User: How does a nanobody hold a mostly helical surface where acidic side chains lie among hydrophobic and aromatic ones? The target is YALI0F30899p from Yarrowia.

Target sequence: MTHHKNNNKDNHDDELYIEVYQKYLEKAQRLIDEHKVLVVALSWSDACEEIKTCLQTIKGELEPFYLELDKEEAMDRVELQKAFVEITSSNAIPSVFVKGKHIGSGEEVMELFHDKKLSEVLAKAGVELPK

Starting nanobody: QVQLVESGGGLVQAGGSLRLSCAASGFTSSIYLFAWFRRAPGKEREFVAAIANRSGITFYTDSVKGRFTISRDHAKNTVSLQMNSLRPEDTAVYYCAAKDLRKSSGNKFDYWGQGTRVTVSA

Modelled complex:
Amino acid sequence: MTHHKNNNKDNHDDELYIEVYQKYLEKAQRLIDEHKVLVVALSWSDACEEIKTCLQTIKGELEPFYLELDKEEAMDRVELQKAFVEITSSNAIPSVFVKGKHIGSGEEVMELFHDKKLSEVLAKAGVELPK
Amino acid sequence: QVQLVESGGGLVQAGGSLRLSCAASGFTSSIYLFAWFRRAPGKEREFVAAIANRSGITFYTDSVKGRFTISRDHAKNTVSLQMNSLRPEDTAVYYCAAKDLRKSSGNKFDYWGQGTRVTVSA
Repeated sequence: MTHHKNNNKDNHDDELYIEVYQKYLEKAQRLIDEHKVLVVALSWSDACEEIKTCLQTIKGELEPFYLELDKEEAMDRVELQKAFVEITSSNAIPSVFVKGKHIGSGEEVMELFHDKKLSEVLAKAGVELPK
Repeated sequence: QVQLVESGGGLVQAGGSLRLSCAASGFTSSIYLFAWFRRAPGKEREFVAAIANRSGITFYTDSVKGRFTISRDHAKNTVSLQMNSLRPEDTAVYYCAAKDLRKSSGNKFDYWGQGTRVTVSA
């Protein structure tokens, strides 16, 4: 017999991975709840730069938190992305949350902006804007 | 509240197949994980398989990988476990379970079914 048999350390137990999945889902939900505006982003993405520019034009103190997934440690990047897919049913990046509510993908938010509806949507979500 | 009801258990010969179904009812919108556990006679309940409700990511214990398939039907609000190449050691009561995103963050599942018995004869 020349075959080497792995121990449990070499075969990842999916049950342990369930606990990791739950932990990152809870972390993602905390990020959503803790920030008035959360943008799930990639620092190199033109679409994400578009969202940054767009949100900077909105009068008021939005103070968006940009979660740049590419700057997270590798495990956090992968597991947080899975968690946001579970929360939103979408793998779109950027993805924008306001006061705990998923407003949409970057494309959807930019469409609202071009249609001059974004400030109204932010107000309906509970963001106070200058008159 | 969520209610889970299993069905599809029975007696099958080794090498055979069986499909378990779990009907979920009640307020399931915050459920993020469905799972199957099993309890063999004289043993503790053990994890078998799980599926993330929305993302569809699946998880399996090593002894069932390649033989069992968990699936989710959103239209029927069911979770199924297709069990192929059954072995006598798969004999157990199988339980459907679910985790709610808004409840405990521990390793406990929040809702449990009553179980369905599977017997695999040699």

Expert: It has to cover nonpolar surface while leaving polar groups with partners or water. All structures and binding effects here come from computation, not experiment. Numbering runs sequentially along each chain rather than by an antibody scheme. Every replacement is in the binder, and each mutant is compared with the template, the best design so far.

User: Ala52 in CDR2 rests against target Tyr21. Which way does p.Ala52Leu shift affinity?

Expert: Sharply downward, by prediction. No reliable pose emerges, but leucine may be too large for the space beside Tyr21.

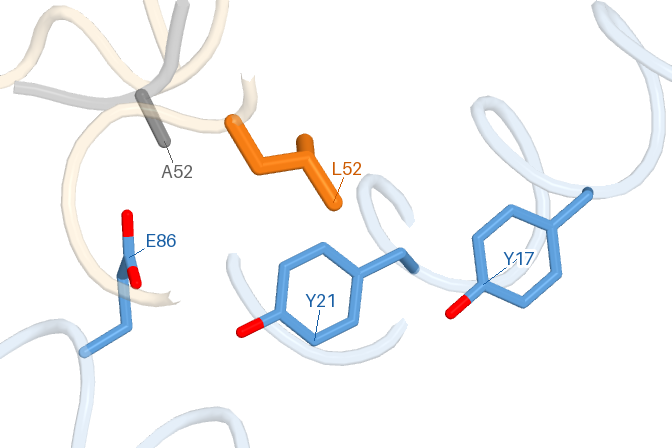
Binder p.Ala52Leu, with the old side chain gray, the new one orange, and target Tyr17, Tyr21 and Glu86 blue. These views use one predicted model apiece and draw its polar contacts as dashes; only those that persist from model to model count as bonds in the text.

User: Is binding lost with p.Ala52Lys/p.Phe59Tyr? Ala52 meets target Tyr21, while Phe59, also in CDR2, covers target Asp14, Tyr17, Ile18 and Tyr21.

Expert: Yes, predicted binding declines steeply. The pose is uncertain; crowding at 52 is plausible, though either replacement could contribute.

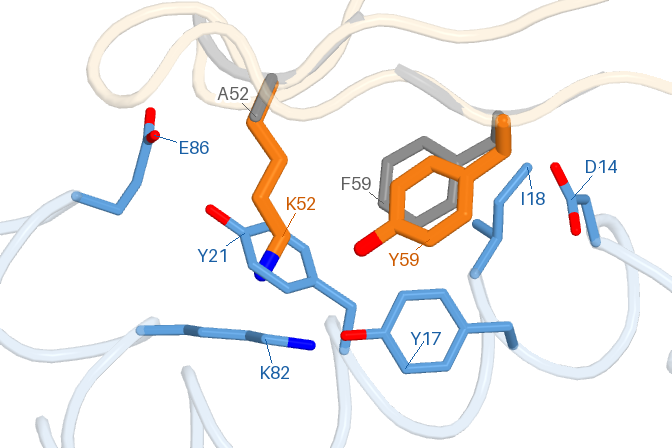
The p.Ala52Lys/p.Phe59Tyr mutant laid onto the template's pose, with target Asp14, Tyr17, Ile18 and Tyr21.

User: In CDR2, Arg54 hydrogen-bonds to target Glu86 and the Ile87 backbone, and Ile57 touches target Lys82. Would p.Arg54Lys/p.Ile57Leu tighten or loosen the grip?

Expert: Loosen it, the predictions say. Without a dependable pose, it is only a guess that side-chain shape matters here beyond charge and hydrophobicity.

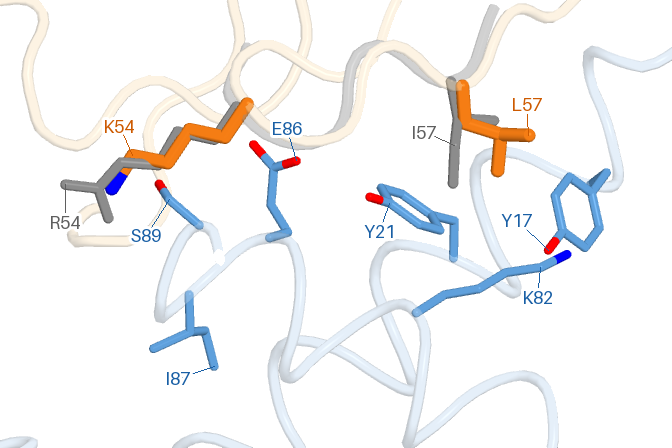
Binder p.Arg54Lys/p.Ile57Leu with target Lys82, Glu86 and Ile87.

User: Predict the direction for p.Ala52His/p.Phe59Val, where both old residues touch target Tyr21.

Expert: Downward; computed affinity drops greatly, leaving no trustworthy pose. Histidine may crowd Tyr21 while valine covers less of the helix.

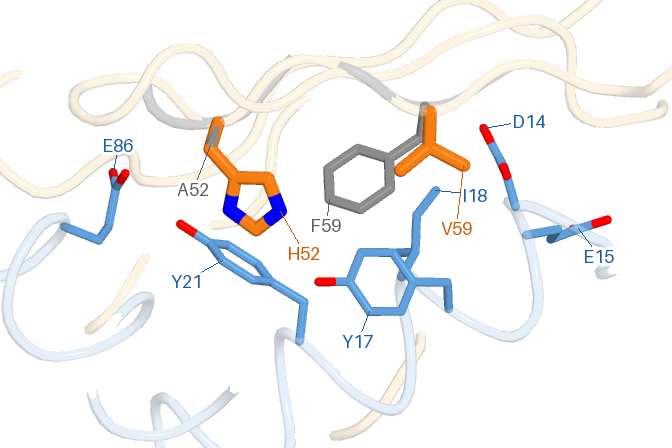
The p.Ala52His/p.Phe59Val mutant laid onto the template's pose, with target Tyr17, Ile18 and Tyr21.

User: Asn107 in CDR3 only grazes target Glu19. Is binding lost with p.Asn107Lys?

Expert: No, a gain is predicted, and this mutant becomes the template. Lys107 forms a salt bridge with Glu19, probably helped by its reach and positive charge. Binder Asp62 also gains contact with target His12.

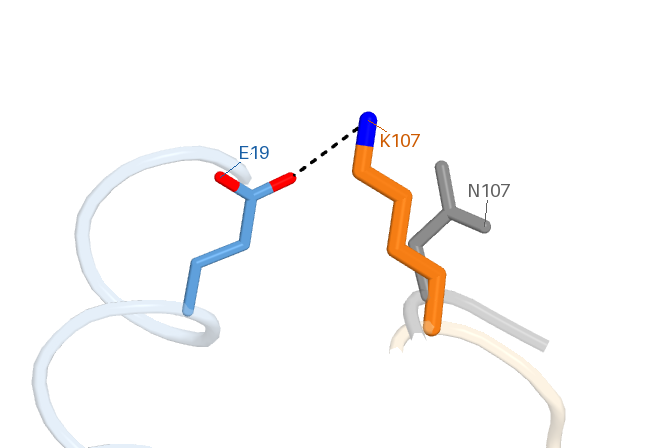
Binder p.Asn107Lys with target Glu19.

User: Ser55 in CDR2 hydrogen-bonds to target Tyr21 and Glu86; Arg102 in CDR3 has no lasting contact. Would p.Ser55Tyr/p.Arg102Thr tighten or loosen the grip?

Expert: Loosen it, as modelled. Tyr55 lies against target Tyr21, Lys82 and Val85, and Thr102 stays free. Binder Arg54, Ile57 and Phe59 lose contacts, suggesting that the ring displaces its neighbours.

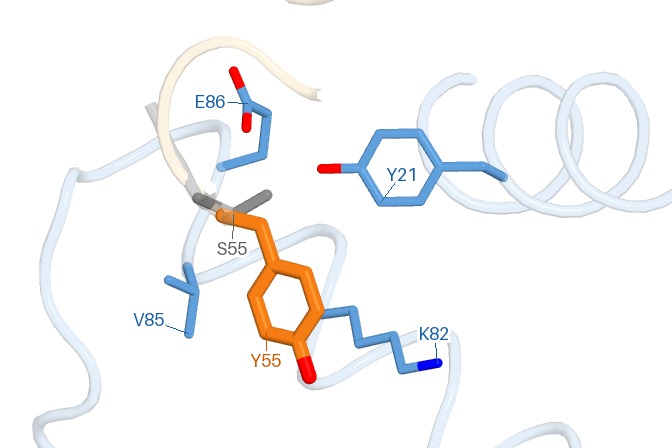
Binder p.Ser55Tyr with target Tyr21, Lys82, Val85 and Glu86.

User: Phe59 spans target Asp14, Tyr17, Ile18 and Tyr21; Leu101 in CDR3 brushes target Leu25, Gln29 and Ile87. Which way does p.Phe59Leu/p.Leu101Lys move affinity?

Expert: Far downward, by prediction. Leu59 keeps only Tyr17 and Ile18, Lys101 finds no stable partner, and the pose shifts. Binder Tyr60 loses its backbone bonding to target Asp14, so the lost ring may help seat this region.

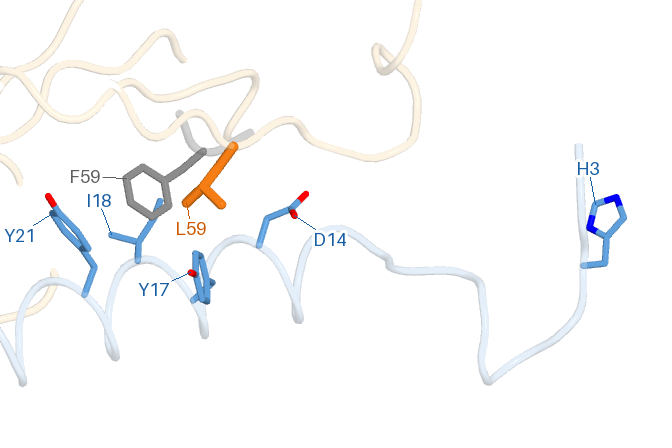
Binder p.Phe59Leu with target Asp14, Tyr17, Ile18 and Tyr21.

User: Lys107 pairs with target Glu19. Is binding lost with p.Lys107Ser?

Expert: Yes, computed binding declines. Short, neutral serine makes no lasting contact, which supports the salt bridge as lysine's advantage.

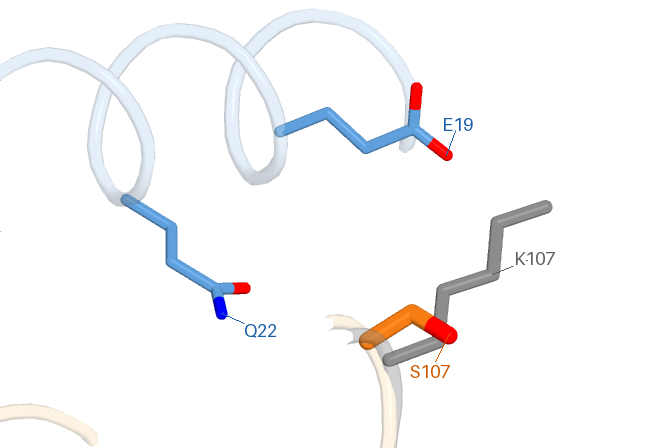
Binder p.Lys107Ser with target Glu19 and Gln22.

User: Arg54 engages target Glu86 and Ile87, and Lys99 in CDR3 hydrogen-bonds to target Gln22. Would p.Arg54His/p.Lys99Leu tighten or loosen the hold?

Expert: It is expected to loosen. His54 keeps Glu86 and bonds to target Ser89 instead of Ile87, while Leu99 lets go of Gln22. The new contacts apparently fail to repay the polar ones lost.

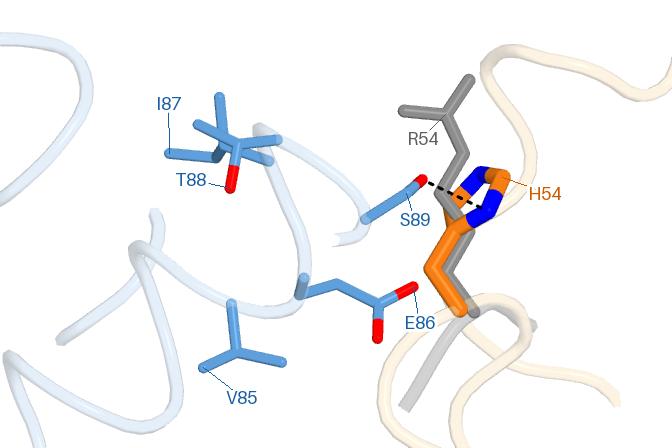
Binder p.Arg54His with target Glu86, Ile87 and Ser89.

User: Neither Ser105 nor Phe109 in CDR3 touches the target consistently. Predict the direction for p.Ser105Thr/p.Phe109Tyr.

Expert: Upward; predicted affinity rises, and both replacements join the template. Thr105 remains free and Tyr109 just skims target Ile18 and Gln22. Binder Leu33 now meets target Gln22, and binder Leu101 meets target Gln29 and Ile87, so the benefit may be indirect.

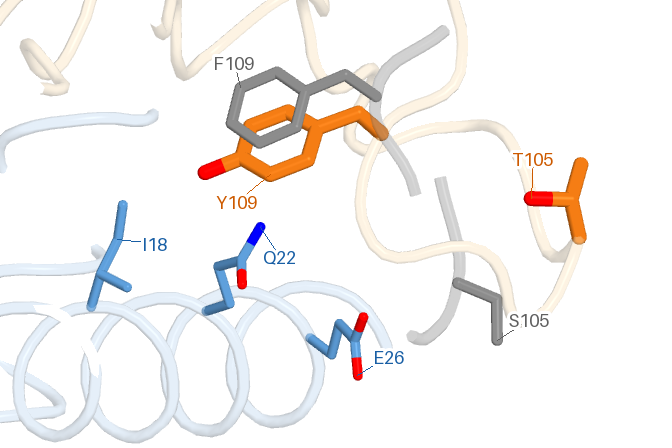
Binder p.Ser105Thr/p.Phe109Tyr with target Ile18, Gln22 and Glu26.

User: Tyr32 in CDR1 sits against target Gln22, Leu25 and Glu86, hydrogen-bonding to Gln22. Is binding lost with p.Tyr32Phe?

Expert: Yes, modelled binding declines. Phe32 touches target Leu25 and Ile87 but leaves Gln22 and Glu86. In this template, the hydroxyl may help position the ring.

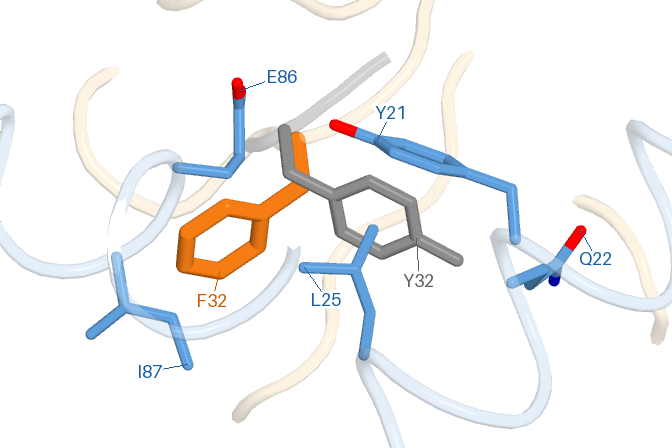
Binder p.Tyr32Phe with target Gln22, Leu25, Glu86 and Ile87.

User: Ser55 hydrogen-bonds to target Tyr21 and Glu86. Would p.Ser55Ala tighten or loosen the grip?

Expert: Neither, likely; predicted binding is about the same, and the template keeps serine. Ala55 nestles against Glu86 and still bonds to it through the backbone, so smallness may matter more than the hydroxyl.

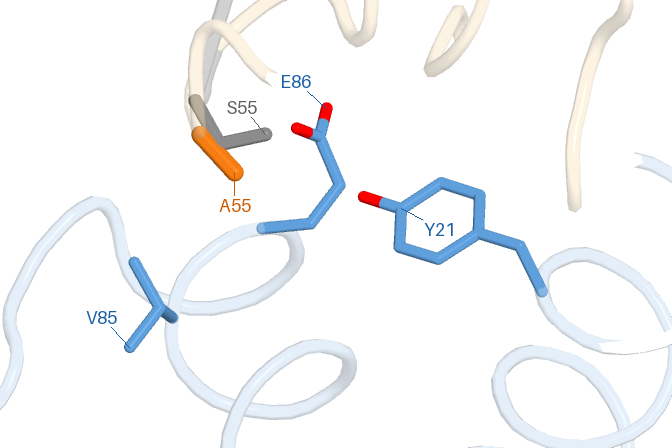
Binder p.Ser55Ala with target Tyr21, Val85 and Glu86.

User: Tyr32 contacts target Gln22, Leu25 and Glu86; Asp110 in CDR3 has no regular target partner. Which way does p.Tyr32Phe/p.Asp110Asn shift affinity?

Expert: Upward, by prediction, making this the template. Phe32 now lies against target Tyr21, Gln22, Leu25 and Glu86, while Asn110 stays unengaged. Since p.Tyr32Phe alone fares worse, Asn110 makes the difference in this pairing. Its contacts don't explain why, though shedding negative charge may suit an acidic target.

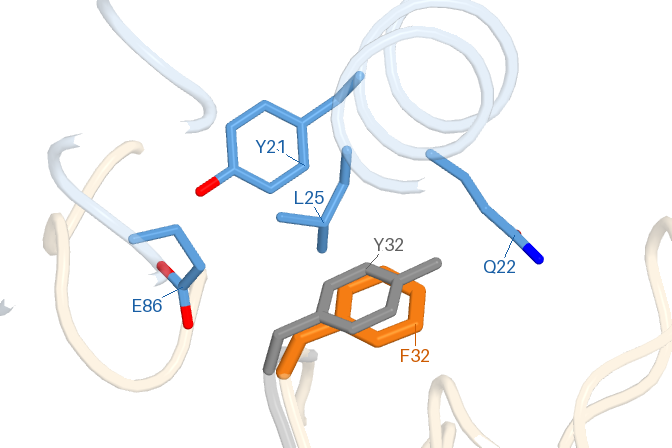
Binder p.Tyr32Phe with target Tyr21, Gln22, Leu25 and Glu86.

User: Ser55 hydrogen-bonds to target Tyr21 and Glu86, and Ser104 in CDR3 to target Gln22. Is binding lost with p.Ser55Gln/p.Ser104Glu?

Expert: Yes, a decline is expected. Gln55 keeps the Tyr21 bond and reaches the backbone of target Lys82, but Glu104 loses Gln22. Bulk at 55 or an added acid at 104 could be responsible.

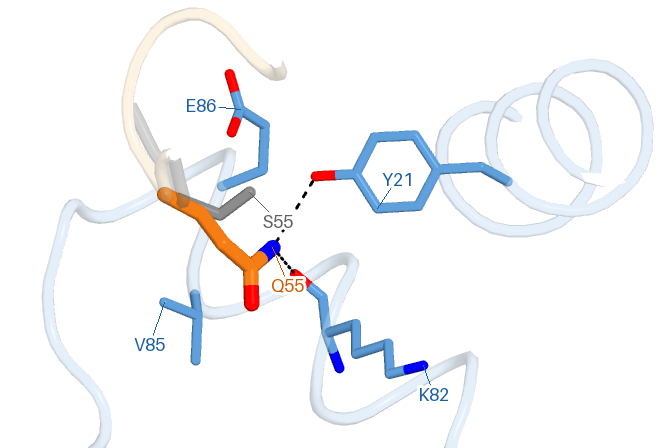
Binder p.Ser55Gln with target Tyr21, Lys82, Val85 and Glu86.

User: Would p.Ser104Arg, replacing that serine bonded to target Gln22, tighten or loosen the grip?

Expert: Loosen it greatly, as computed. Arg104 forms a salt bridge with target Asp33, but the pose moves and binder Phe32 loses target Tyr21, Gln22 and Leu25. The new charge pair seems to come at the expense of central packing.

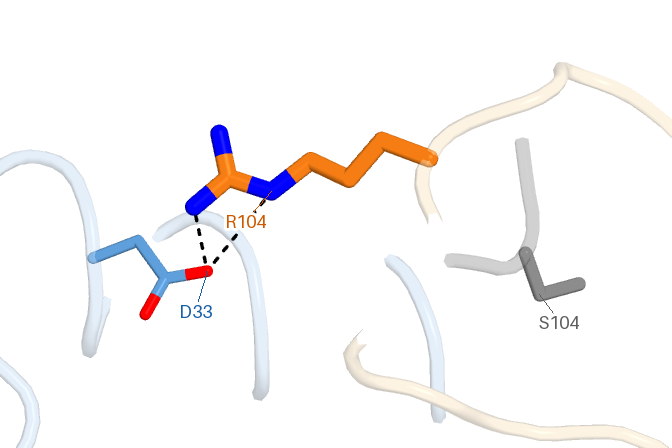
Binder p.Ser104Arg with target Asp33, the old binder laid onto the new pose.

User: Ala52 touches target Tyr21, and Ser104 bonds to target Gln22. Predict the direction for p.Ala52Asn/p.Ser104Gln.

Expert: Downward; predicted affinity plunges, and no pose is convincing. Either replacement may contribute, but every larger residue tried at 52 accompanies a steep loss, consistent with a tight space.

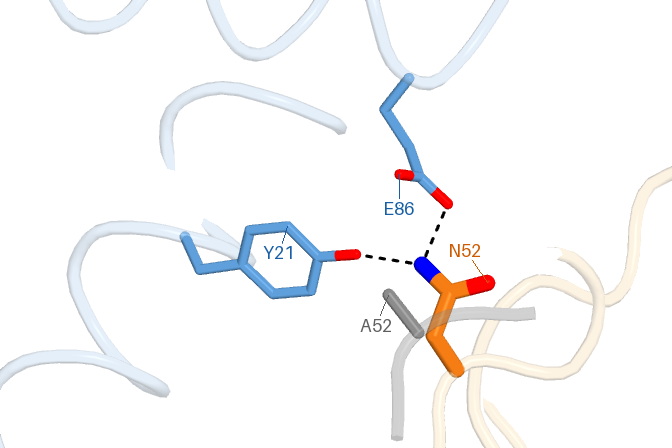
Binder p.Ala52Asn with target Tyr21 and Glu86.

User: Phe32 covers target Tyr21, Gln22, Leu25 and Glu86; Ala50 in CDR2 scarcely reaches target Ile18. Is binding lost with p.Phe32Ser/p.Ala50Ile?

Expert: Yes, modelled binding falls heavily. In an altered pose, Ile50 presses on Ile18, but Ser32 merely grazes Leu25 and Glu86. Losing the ring plausibly removes a support, although isoleucine's bulk may also interfere.

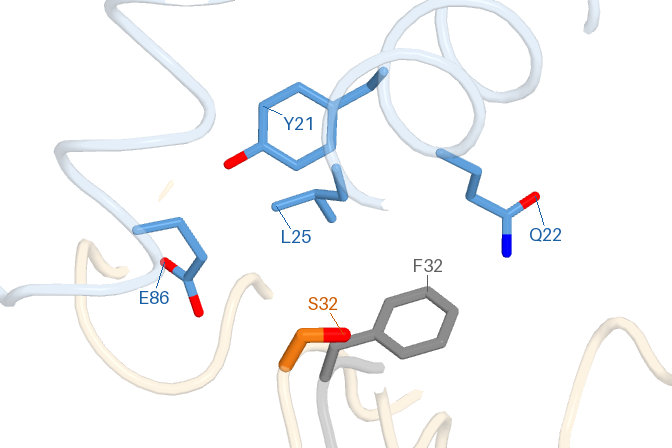
Binder p.Phe32Ser with target Tyr21, Gln22, Leu25 and Glu86.

User: Ser55 bonds to target Tyr21 and Glu86, and Lys99 to target Gln22. Would p.Ser55Asp/p.Lys99Ser tighten or loosen the hold?

Expert: Loosen it severely, by prediction. Asp55 only brushes target Lys82, Ser99 disengages, and the binder shifts, losing its salt bridge to target Glu19. Repulsion between binder Asp55 and target Glu86 may compound the lost Gln22 bond.

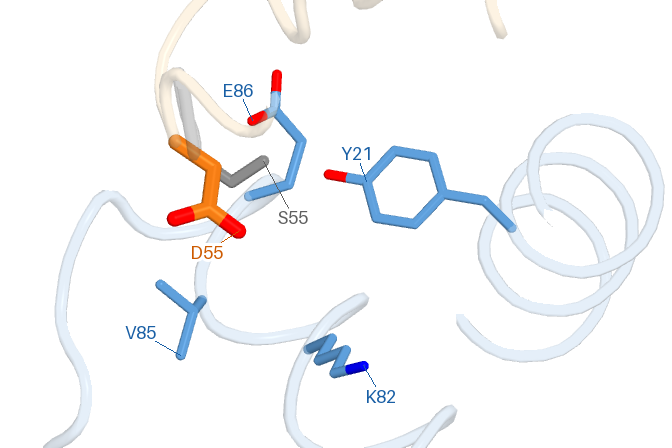
Binder p.Ser55Asp with target Tyr21, Lys82, Val85 and Glu86.

User: Which design comes out best overall?

Expert: The one carrying p.Tyr32Phe/p.Ser105Thr/p.Asn107Lys/p.Phe109Tyr/p.Asp110Asn. It is predicted to bind far better than the start, with a confidently modelled interface.

Final sequence: QVQLVESGGGLVQAGGSLRLSCAASGFTSSIFLFAWFRRAPGKEREFVAAIANRSGITFYTDSVKGRFTISRDHAKNTVSLQMNSLRPEDTAVYYCAAKDLRKSTGKKYNYWGQGTRVTVSA

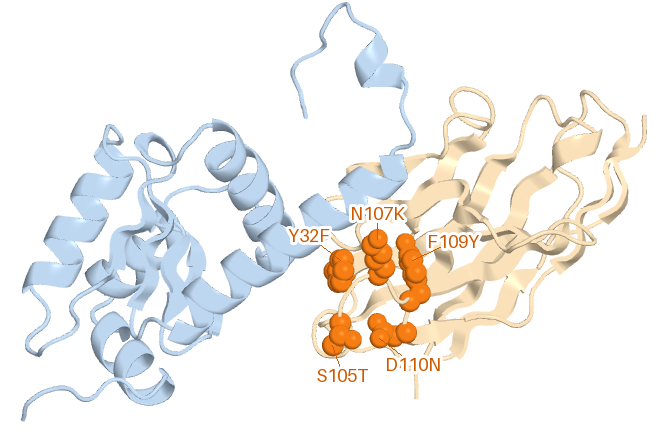
The whole final complex, target pale blue and binder pale orange, with side chains that differ from the start as orange spheres.

User: What does this target want from a binder?

Expert: The predictions favor aromatic rings at binder positions 32 and 59, covering the target helix from Asp14 to Leu25, and lysine at 107 facing target Glu19. They favor small residues in CDR2: alanine at 52 against target Tyr21, and serine or alanine at 55 beside target Glu86. Binder Ser104 and Lys99 supply hydrogen bonds to target Gln22, and binder Arg54 pairs with target Glu86, though the evidence for 54, 59 and 99 comes only from combined replacements. Binder Thr105 with Tyr109, and Phe32 with Asn110, are supported as pairs.

The predictions argue against bulk at 52 or 55, acids at 55 or 104, and removing either ring. Positive charge is favored where it meets an acid within the existing pose, as at 107, and disfavored where the pairing comes with lost aromatic packing, as with arginine at 104.